# Editing an antibody Fv against a cotton pentatricopeptide repeat protein

The target was a pentatricopeptide repeat-containing protein from Gossypium: MTMAFTPEMAINMWNHMVENHVSTLDESANELLIGLCNLGRLVEVKRFVETMLDKRISIYDSTMEKLKNPFYKKGRSFRDKYDSLSREWKAMKMS

The starting Fv, with its heavy chain (HC) and light chain (LC) each numbered sequentially, was: VH: EVQLVESGGGLVKPGGSLKLSCTASGFTFSSYNMSWVRQTPEKRLEWVAFINKYGDASYYPDTVKGRFTISRDNAENTLYLQMSSLKSEDTAIYYCAREYDSEFDYWGLGTTLTVSS VL: DIQMTQSPSSLSASLGGRVTITCKASQDIQLELAWYQHKPGKGPRLLIHYASTLQPGIPSRFSGSGSGRDYSFSISNLEPEDVATYYCLQVYSDDSFGAGTKLELK

The predicted pose of the binder on its target:
């Protein structure tokens, strides 16, 4: 059942998990991205995707697909950003 | 230290064409997305073109789509705006602007386009 | 398209005084709002981003606040160099500017 939580609480929990190298991080990270996206917090989603790519935390194909339309609808800057992140994500999957 | 200098403005008849240039200095031009923003005679500001830092994607509002083309030459630190099929409502001061996220953090001094019959 | 309603269109105030300018968005823009100062013959200058964060080098007498659809910009201790036109810009979706507020000193 969805808990009401602030995006700031989610970001703090996320940063703590990344800093402590929690072994189940992929599932939690992907759920957090989708939760923030559903809340419309696309600046935070962008930053989290960047962090996940930097830390080599796996982003699921289904997660990346779900981010596309919200980013594209937000405007030109976020559309360009999604395309750039998507290219980087694909490159990391193949390495 | 960041400087953006526009040039190429002038007087053009309706239906005419004009190309604007913007020369950048004081920063790594190829690391930034760039836009053109114009100020109408009524003092309203409106965004008119965007190009990403690679030069491989560009976007326009419907009011200019199909008539304006933004481009960049990263080797020459120069941004361009090719305008065609000009209308009287295109009369404005055109500013070159550096984007950081969706904000315009540095602007040039502007160059004036007048479209008059 | 997000409509930005900026008011007032012009202001006149005394040196040392305080003024407040407002922008109302047609929908929630989640703090993604910037404030610009524009003087004739120059390009606009970014003062505040993300509703309330001052750019480096901007005096603290400039401030911004707000949330949701409703945003305010204030200048305290007005100085002669503050004479300008001020604009808000939403960057939440496909940038749009407020109509501007011309500030003059009495």
């Amino acid at each position: 059942m969805t808990m009401a939580f602030t995006p700031e609480m989610a970001i703090n929990m996320w940063n703590h998990m990344v800093e402590n190298h929690v072994s189940t991080l992929d599932e939690s990270a992907n759920e957090l991205l989708i939760g923030l996206c559903n809340l419309g917090r696309l600046v935070e989603v962008k930053r989290f995707v960047e962090t996940m790519l930097d830390k080599r935390i796996s982003i699921y194909d289904s997660t990346m697909e779900k981010l596309k339309n919200p980013f594209y609808k937000k405007g030109r800057s976020f559309r360009d950003k999604y395309d750039s992140l998507s290219r980087e994500w694909k490159a990391m999957k193949m390495s | 230290e960041v400087q953006l200098v526009e040039s190429g403005g002038g007087l053009v008849k309706p239906g005419g064409s004009l190309k604007l240039s913007c020369t950048a200095s004081g920063f790594t031009f190829s690391s930034y997305n760039m836009s053109w923003v114009r100020q109408t005679p009524e003092k309203r500001l409106e965004w008119v073109a965007f190009i990403n830092k690679y030069g491989d994607a560009s976007y326009y509002p419907d009011t200019v789509k199909g008539r304006f083309t933004i481009s960049r030459d990263n080797a020459e630190n120069t941004l361009y705006l090719q305008m065609s099929s000009l209308k009287s409502e295109d009369t404005a001061i055109y500013y070159c602007a550096r984007e950081y996220d969706s904000e315009f953090d540095y602007w040039g001094l502007g160059t004036t386009l007048t479209v008059s019959s | 398209d997000i409509q930005m309603t900026q008011s007032p269109s012009s202001l006149s105030a005394s040196l040392g005084g305080r003024v407040t300018i407002t922008c109302k968005a047609s929908q929630d823009i989640q703090l993604e709002l910037a404030w610009y100062q524009h003087k004739p013959g120059k390009g606009p200058r970014l003062l505040i981003h993300y509703a309330s964060t001052l750019q480096p080098g901007i005096p603290s007498r400039f401030s911004g606040s707000g949330s949701g659809r409703d945003y305010s910009f204030s200048i305290s201790n007005l100085e002669p160099e503050d004479v300008a036109t001020y604009y808000c810009l939403q960057v939440y979706s496909d940038d749009s500017f407020g109509a501007g507020t011309k500030l003059e000193l009495k």

All structures and changes in binding were predicted by computer, not measured at the bench.

## Step 1: HC F50T, HC Y59M and LC Y92F

With HC F50T, HC Y59M and LC Y92F in place, the Fv was predicted to bind more loosely than the starting design. HC Phe50 had rested against target Arg76 and Asp80, HC Tyr59 against target Arg76 and Arg79, and LC Tyr92 against target Lys74. The variant could not be placed reliably. Losing two rings around the target's Arg76 was a plausible cause, though no edit was isolated.

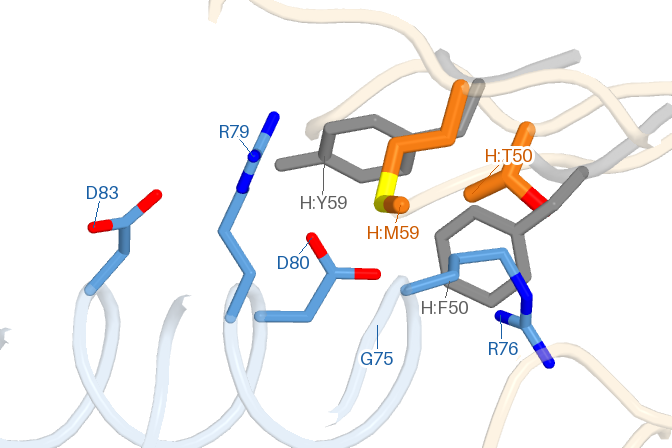
HC Y59M and F50T near target Arg76, Arg79 and Asp80, with old side chains gray, new ones orange and target residues blue. Throughout, dashed lines are the polar contacts of just the one model drawn; a bond that most other predictions lack is treated as absent in the text.

## Step 2: HC N33F and LC D94Y

Modelling HC N33F with LC D94Y suggested poorer binding. HC Asn33 had only grazed target Asp80, and LC Asp94 had brushed target Lys74, Gly75 and Arg76. Bulky rings may have suited these charged surroundings badly, but no dependable pose emerged to show it.

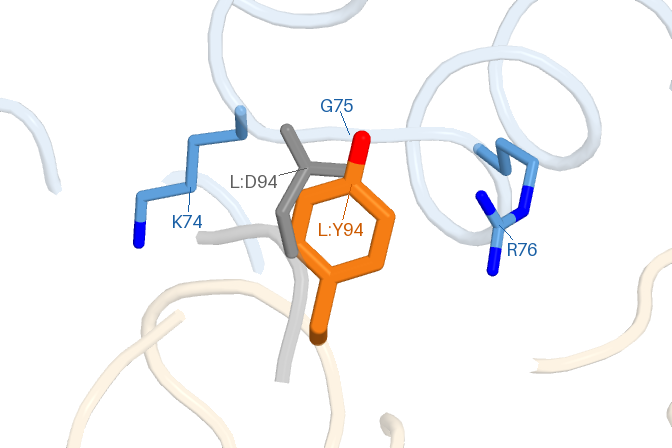
LC D94Y beside target Lys74, Gly75 and Arg76.

## Step 3: HC F50P

With HC F50P alone, binding was expected to be poorer. Proline removed the ring that had lain against target Arg76 and Asp80, and may also have strained the CDR-H2 backbone. The variant's placement was too uncertain to separate these effects.

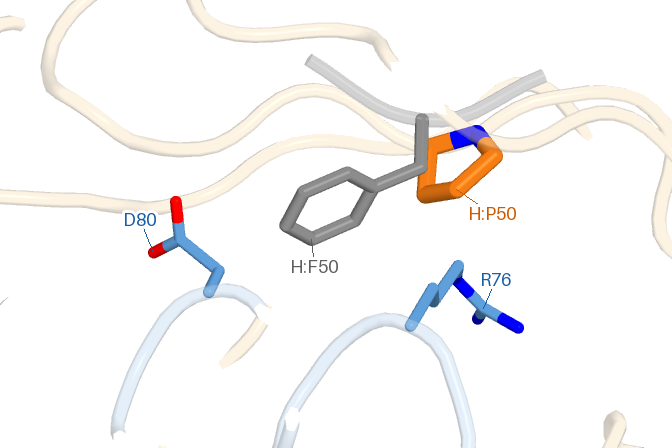
HC F50P laid onto the earlier pose, beside target Arg76 and Asp80.

## Step 4: HC N33H and HC Y59V

Relative to the starting design, HC N33H and Y59V weakened the predicted interaction. HC Asn33 had little contact to lose, whereas valine at HC 59 probably lacked tyrosine's reach toward target Arg76 and Arg79. Without a trustworthy pose, that remained conjecture.

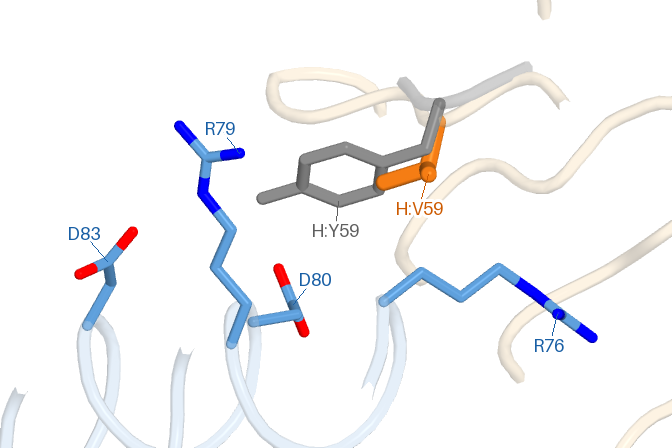
HC Y59V overlaid on the earlier pose, near target Arg76 and Arg79.

## Step 5: HC Y54D, HC Y59R and LC S93A

The variant carrying HC Y54D, HC Y59R and LC S93A performed worse in the predictions than the starting design, which remained the current lead. HC Tyr54 had skimmed target Arg87, and LC Ser93 had hydrogen-bonded to the backbone of target Lys74. The new contacts were unresolved, but arginine at HC 59 could have been repelled by target Arg76 and Arg79.

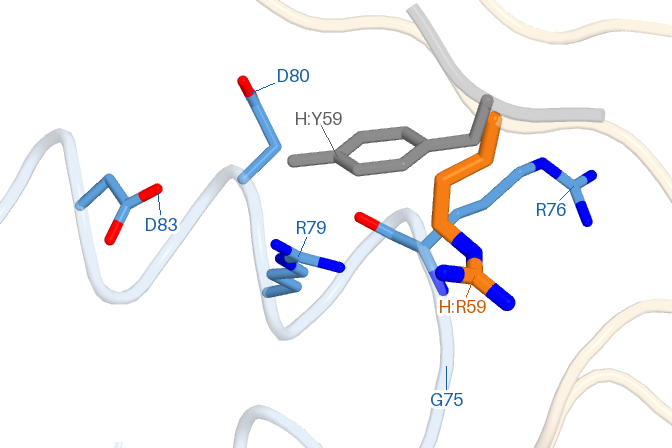
HC Y59R superimposed on the earlier pose, near target Arg76, Arg79 and Asp83.

## Step 6: HC Y59E, LC V91F and LC D95N

Once HC Y59E, LC V91F and LC D95N were introduced, the Fv was predicted to bind more tightly, and it became the current lead. HC Glu59 kept tyrosine's packing against target Arg76 and turned the contact with target Arg79 into a salt bridge. LC Asn95 hydrogen-bonded to target Arg76 where aspartate had formed a salt bridge, and LC 91 made no steady contact before or after. Charge pairing at HC 59 was the most visible explanation, although the three edits were only tested together.

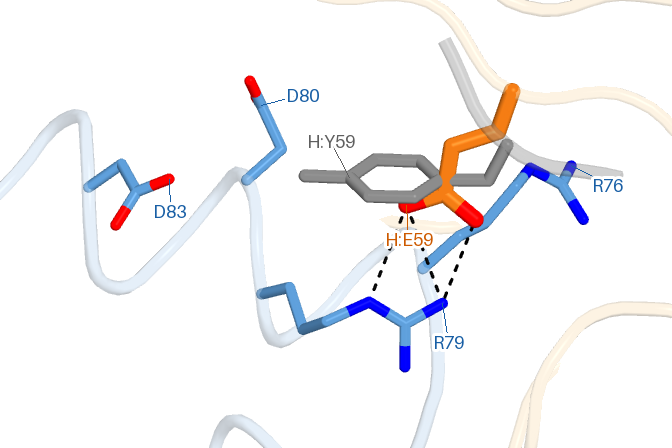
HC Y59E with target Arg76, Arg79, Asp80 and Asp83.

## Step 7: HC A57K, LC I29T and LC E32A

Calculations on HC A57K, LC I29T and LC E32A suggested better binding, and all three were carried forward. HC Lys57 formed a salt bridge with target Asp83, where alanine had made no lasting contact. LC Ala32 gave up only glutamate's glancing contacts with target Val43 and Phe78, and LC 29 stayed off the target.

The pose also shifted. LC Gln30 gained hydrogen bonds to the backbone of target Gly40 and Leu42, and HC Ser102 settled against target Ser77, so the benefit may have been spread across the interface.

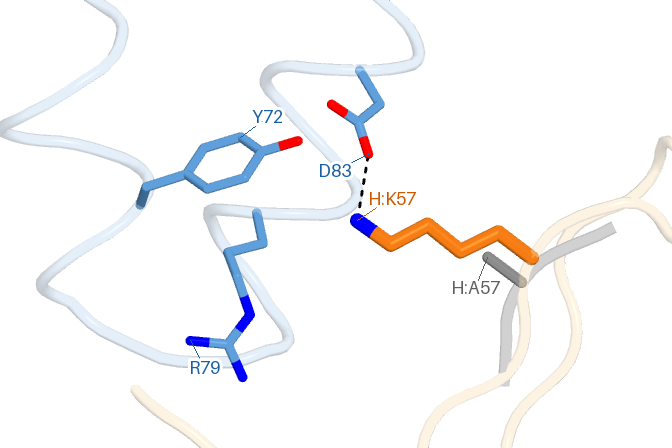
HC A57K with target Tyr72, Arg79 and Asp83.

## Step 8: HC E59L and LC F91L

With HC E59L and LC F91L made, binding was expected to be far poorer, and the pair was dropped. No reliable pose was found, but leucine could not have kept HC Glu59's salt bridge to target Arg79. LC Phe91 had by now acquired a hydrogen bond from its backbone to target Ser77, which a different side chain might have disturbed indirectly.

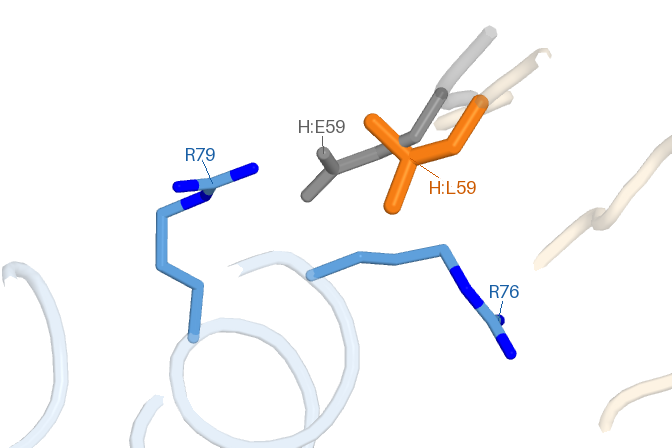
HC E59L beside target Arg76 and Arg79.

## Step 9: LC Y92M

Relative to the current lead, LC Y92M strengthened the modelled interaction and was kept. Methionine lay against the same target residues as tyrosine: Val43, Lys74 and Phe78. Nearby, LC Gln30 gained packing against target Val43 and a hydrogen bond to its backbone. The slimmer, flexible side chain may have fitted this largely hydrophobic patch better and let CDR-L1 approach.

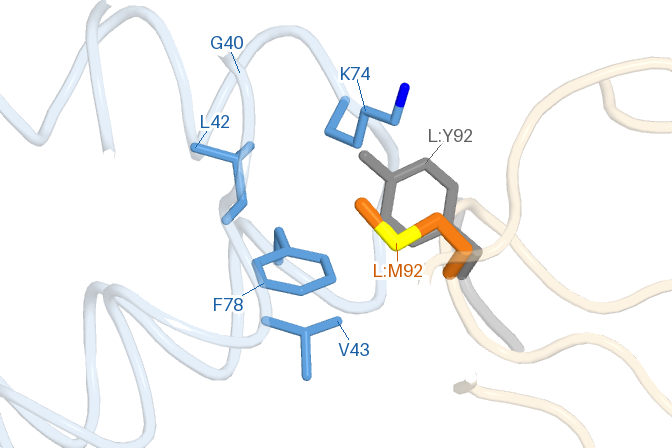
LC Y92M among target Val43, Lys74 and Phe78.

## Step 10: LC T29N and LC L31G

The variant with LC T29N and L31G outperformed the current lead in the predictions and replaced it. Neither position touched the target steadily before or after, so direct contacts did not explain the gain.

Elsewhere, LC Asn95 and the backbone of LC Ser93 gained hydrogen bonds to target Ser77, while HC Ser102 switched its bond to that residue's backbone. HC Lys57 no longer sat close to the like charge of target Arg79, and LC Asp94 lost its packing against target Arg76. A change in the shape of CDR-L1 may have adjusted the fit.

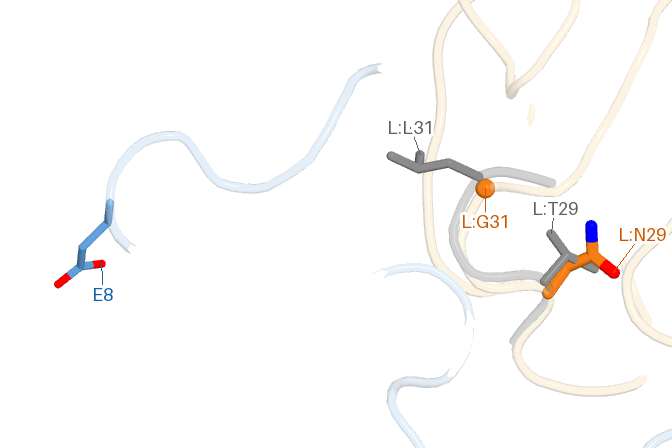
LC T29N and L31G, shown with target Glu8.

## Step 11: HC S35N, HC Y54R and HC S102D

Together, HC S35N, Y54R and S102D were predicted to impair binding severely. HC Ser102 had hydrogen-bonded to target Lys81 and the backbone of target Ser77, whereas aspartate merely brushed the surface. HC Tyr54 had leaned on target Arg87; arginine there paired with target Asp80 but brought its positive charge close to that same Arg87. HC 35 stayed marginal.

The pose moved, and HC Glu99 lost its salt bridge to target Arg76, although LC Asp94 gained one. The new pairings apparently did not make up for the disruption.

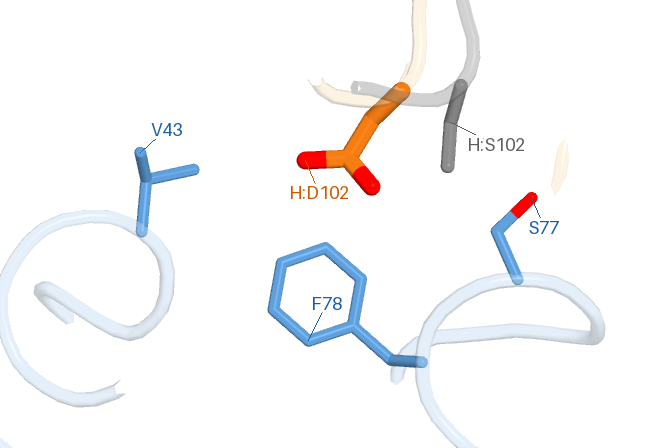
HC S102D near target Val43, Ser77 and Phe78, with the old binder laid onto the new pose.

## Step 12: HC E99D and LC Y50I

Once HC E99D and LC Y50I were made, the Fv was predicted to bind much more loosely than the current lead. HC Asp99 kept the salt bridge to target Arg76 and avoided glutamate's close approach to target Asp80. LC Ile50, however, lost tyrosine's packing against target Val43 and Arg47. That looked costly, but hydrogen bonds from HC Asp101 and Ser102 also disappeared, so the CDR-H3 edit could not be cleared.

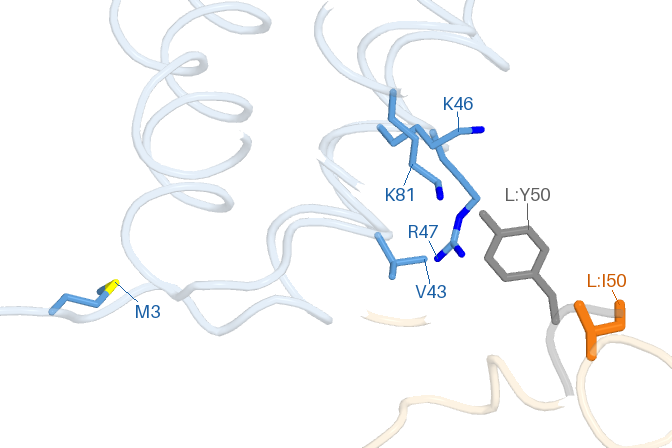
LC Y50I near target Val43, Lys46 and Arg47.

## Step 13: HC E59Y, LC F91V and LC M92F

Modelling HC E59Y, LC F91V and LC M92F suggested poorer binding. The restored HC Tyr59 touched target Arg76 and Arg79 but lacked the salt bridge. LC Val91 kept the hydrogen bond from its backbone to target Ser77, and LC Phe92 had methionine's packing partners. The result fitted a preference for an acid at HC 59 without proving it.

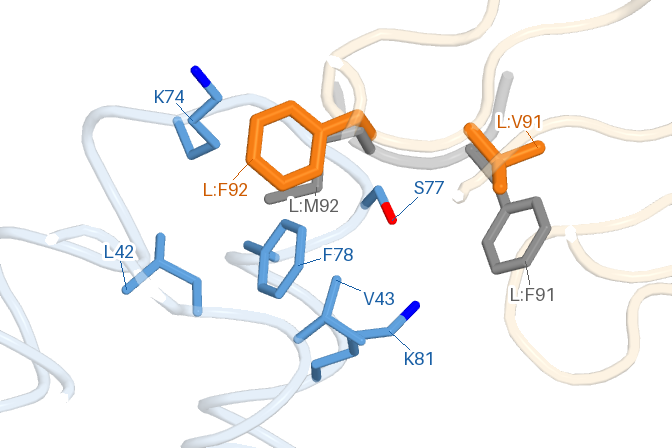
LC M92F and F91V with target Val43, Lys74, Ser77 and Phe78.

## Step 14: HC F50V

With HC F50V as the only edit, binding was expected to be far poorer. Valine still touched target Arg76 but no longer reached target Asp80. Hydrogen bonds were also lost from HC Lys57 to target Tyr72, and from LC Ser93 and Asn95 to target Ser77. The ring seemed to support the wider interface, consistent with the earlier threonine and proline variants.

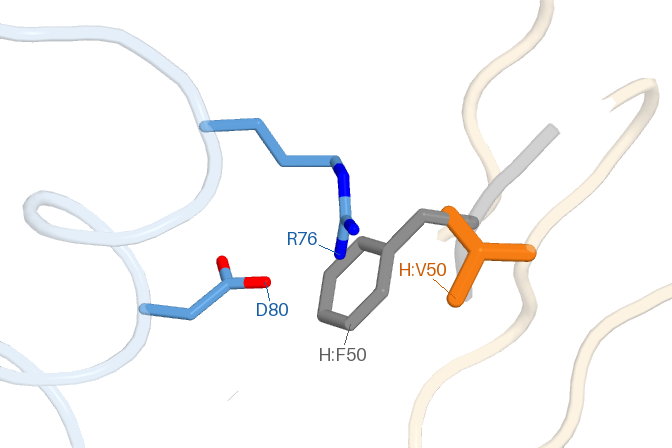
HC F50V beside target Arg76 and Asp80.

## Step 15: LC Q30I

Relative to the current lead, LC Q30I made the computed interaction much weaker. Glutamine had hydrogen-bonded to the backbone of target Gly40, Leu42 and Val43 while lying against target Arg41 and Val43. Isoleucine retained only the Val43 packing. Its side chain could form no hydrogen bonds, which probably explained the loss.

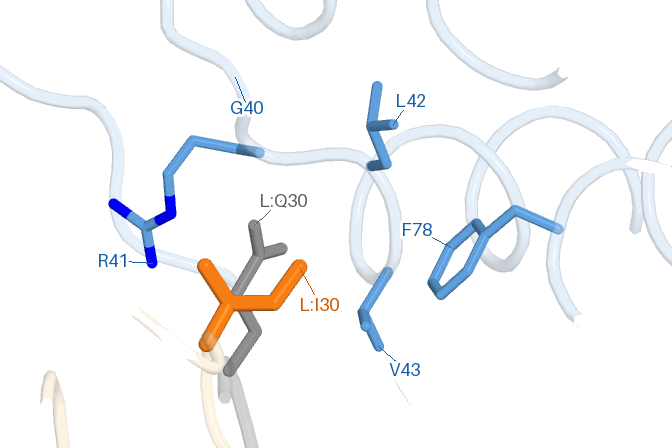
LC Q30I with target Gly40, Arg41, Leu42 and Val43.

## The resulting design and what the predictions favored

The best design came from step 10 and was predicted to bind far better than the start. It carried HC A57K and Y59E, with LC I29N, L31G, E32A, V91F, Y92M and D95N: VH: EVQLVESGGGLVKPGGSLKLSCTASGFTFSSYNMSWVRQTPEKRLEWVAFINKYGDKSEYPDTVKGRFTISRDNAENTLYLQMSSLKSEDTAIYYCAREYDSEFDYWGLGTTLTVSS VL: DIQMTQSPSSLSASLGGRVTITCKASQDNQGALAWYQHKPGKGPRLLIHYASTLQPGIPSRFSGSGSGRDYSFSISNLEPEDVATYYCLQFMSDNSFGAGTKLELK

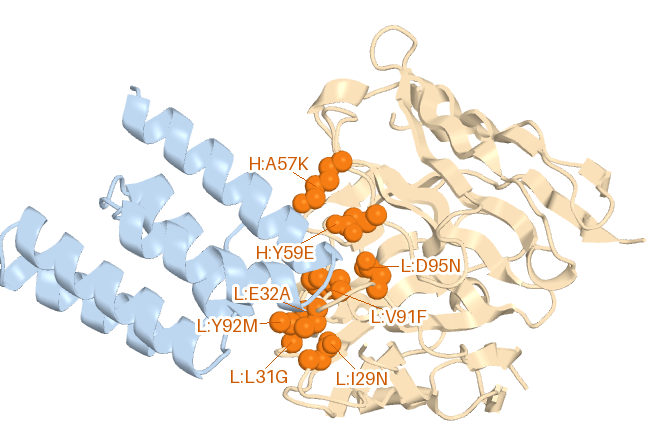
The final complex, with the target pale blue, the binder pale orange and side chains that differ from the start as orange spheres.

The predictions favored a binder that surrounded target Arg76 with aromatic and polar groups: HC Trp47, Phe50, Glu59 and Glu99, and LC Asn95. Around that core they favored complementary charges, with an acid at HC 59 for target Arg79, lysine at HC 57 for target Asp83, and HC Asp101 for target Lys46 and Lys81, although none of these pairings was tested alone. Target Ser77 was held by hydrogen bonds from CDR-L3 and the small HC Ser102, while target Val43 was covered by LC Gln30, Tyr50 and Met92.

Single edits gave the firmest guidance, favoring phenylalanine at HC 50, a hydrogen-bonding glutamine at LC 30, and methionine over tyrosine at LC 92. The clearest things to avoid were a smaller side chain at HC 50 and a nonpolar one at LC 30. More tentatively, the combined edits argued against placing arginine beside the target's arginines, putting an acid at HC 102, or removing the ring at LC 50.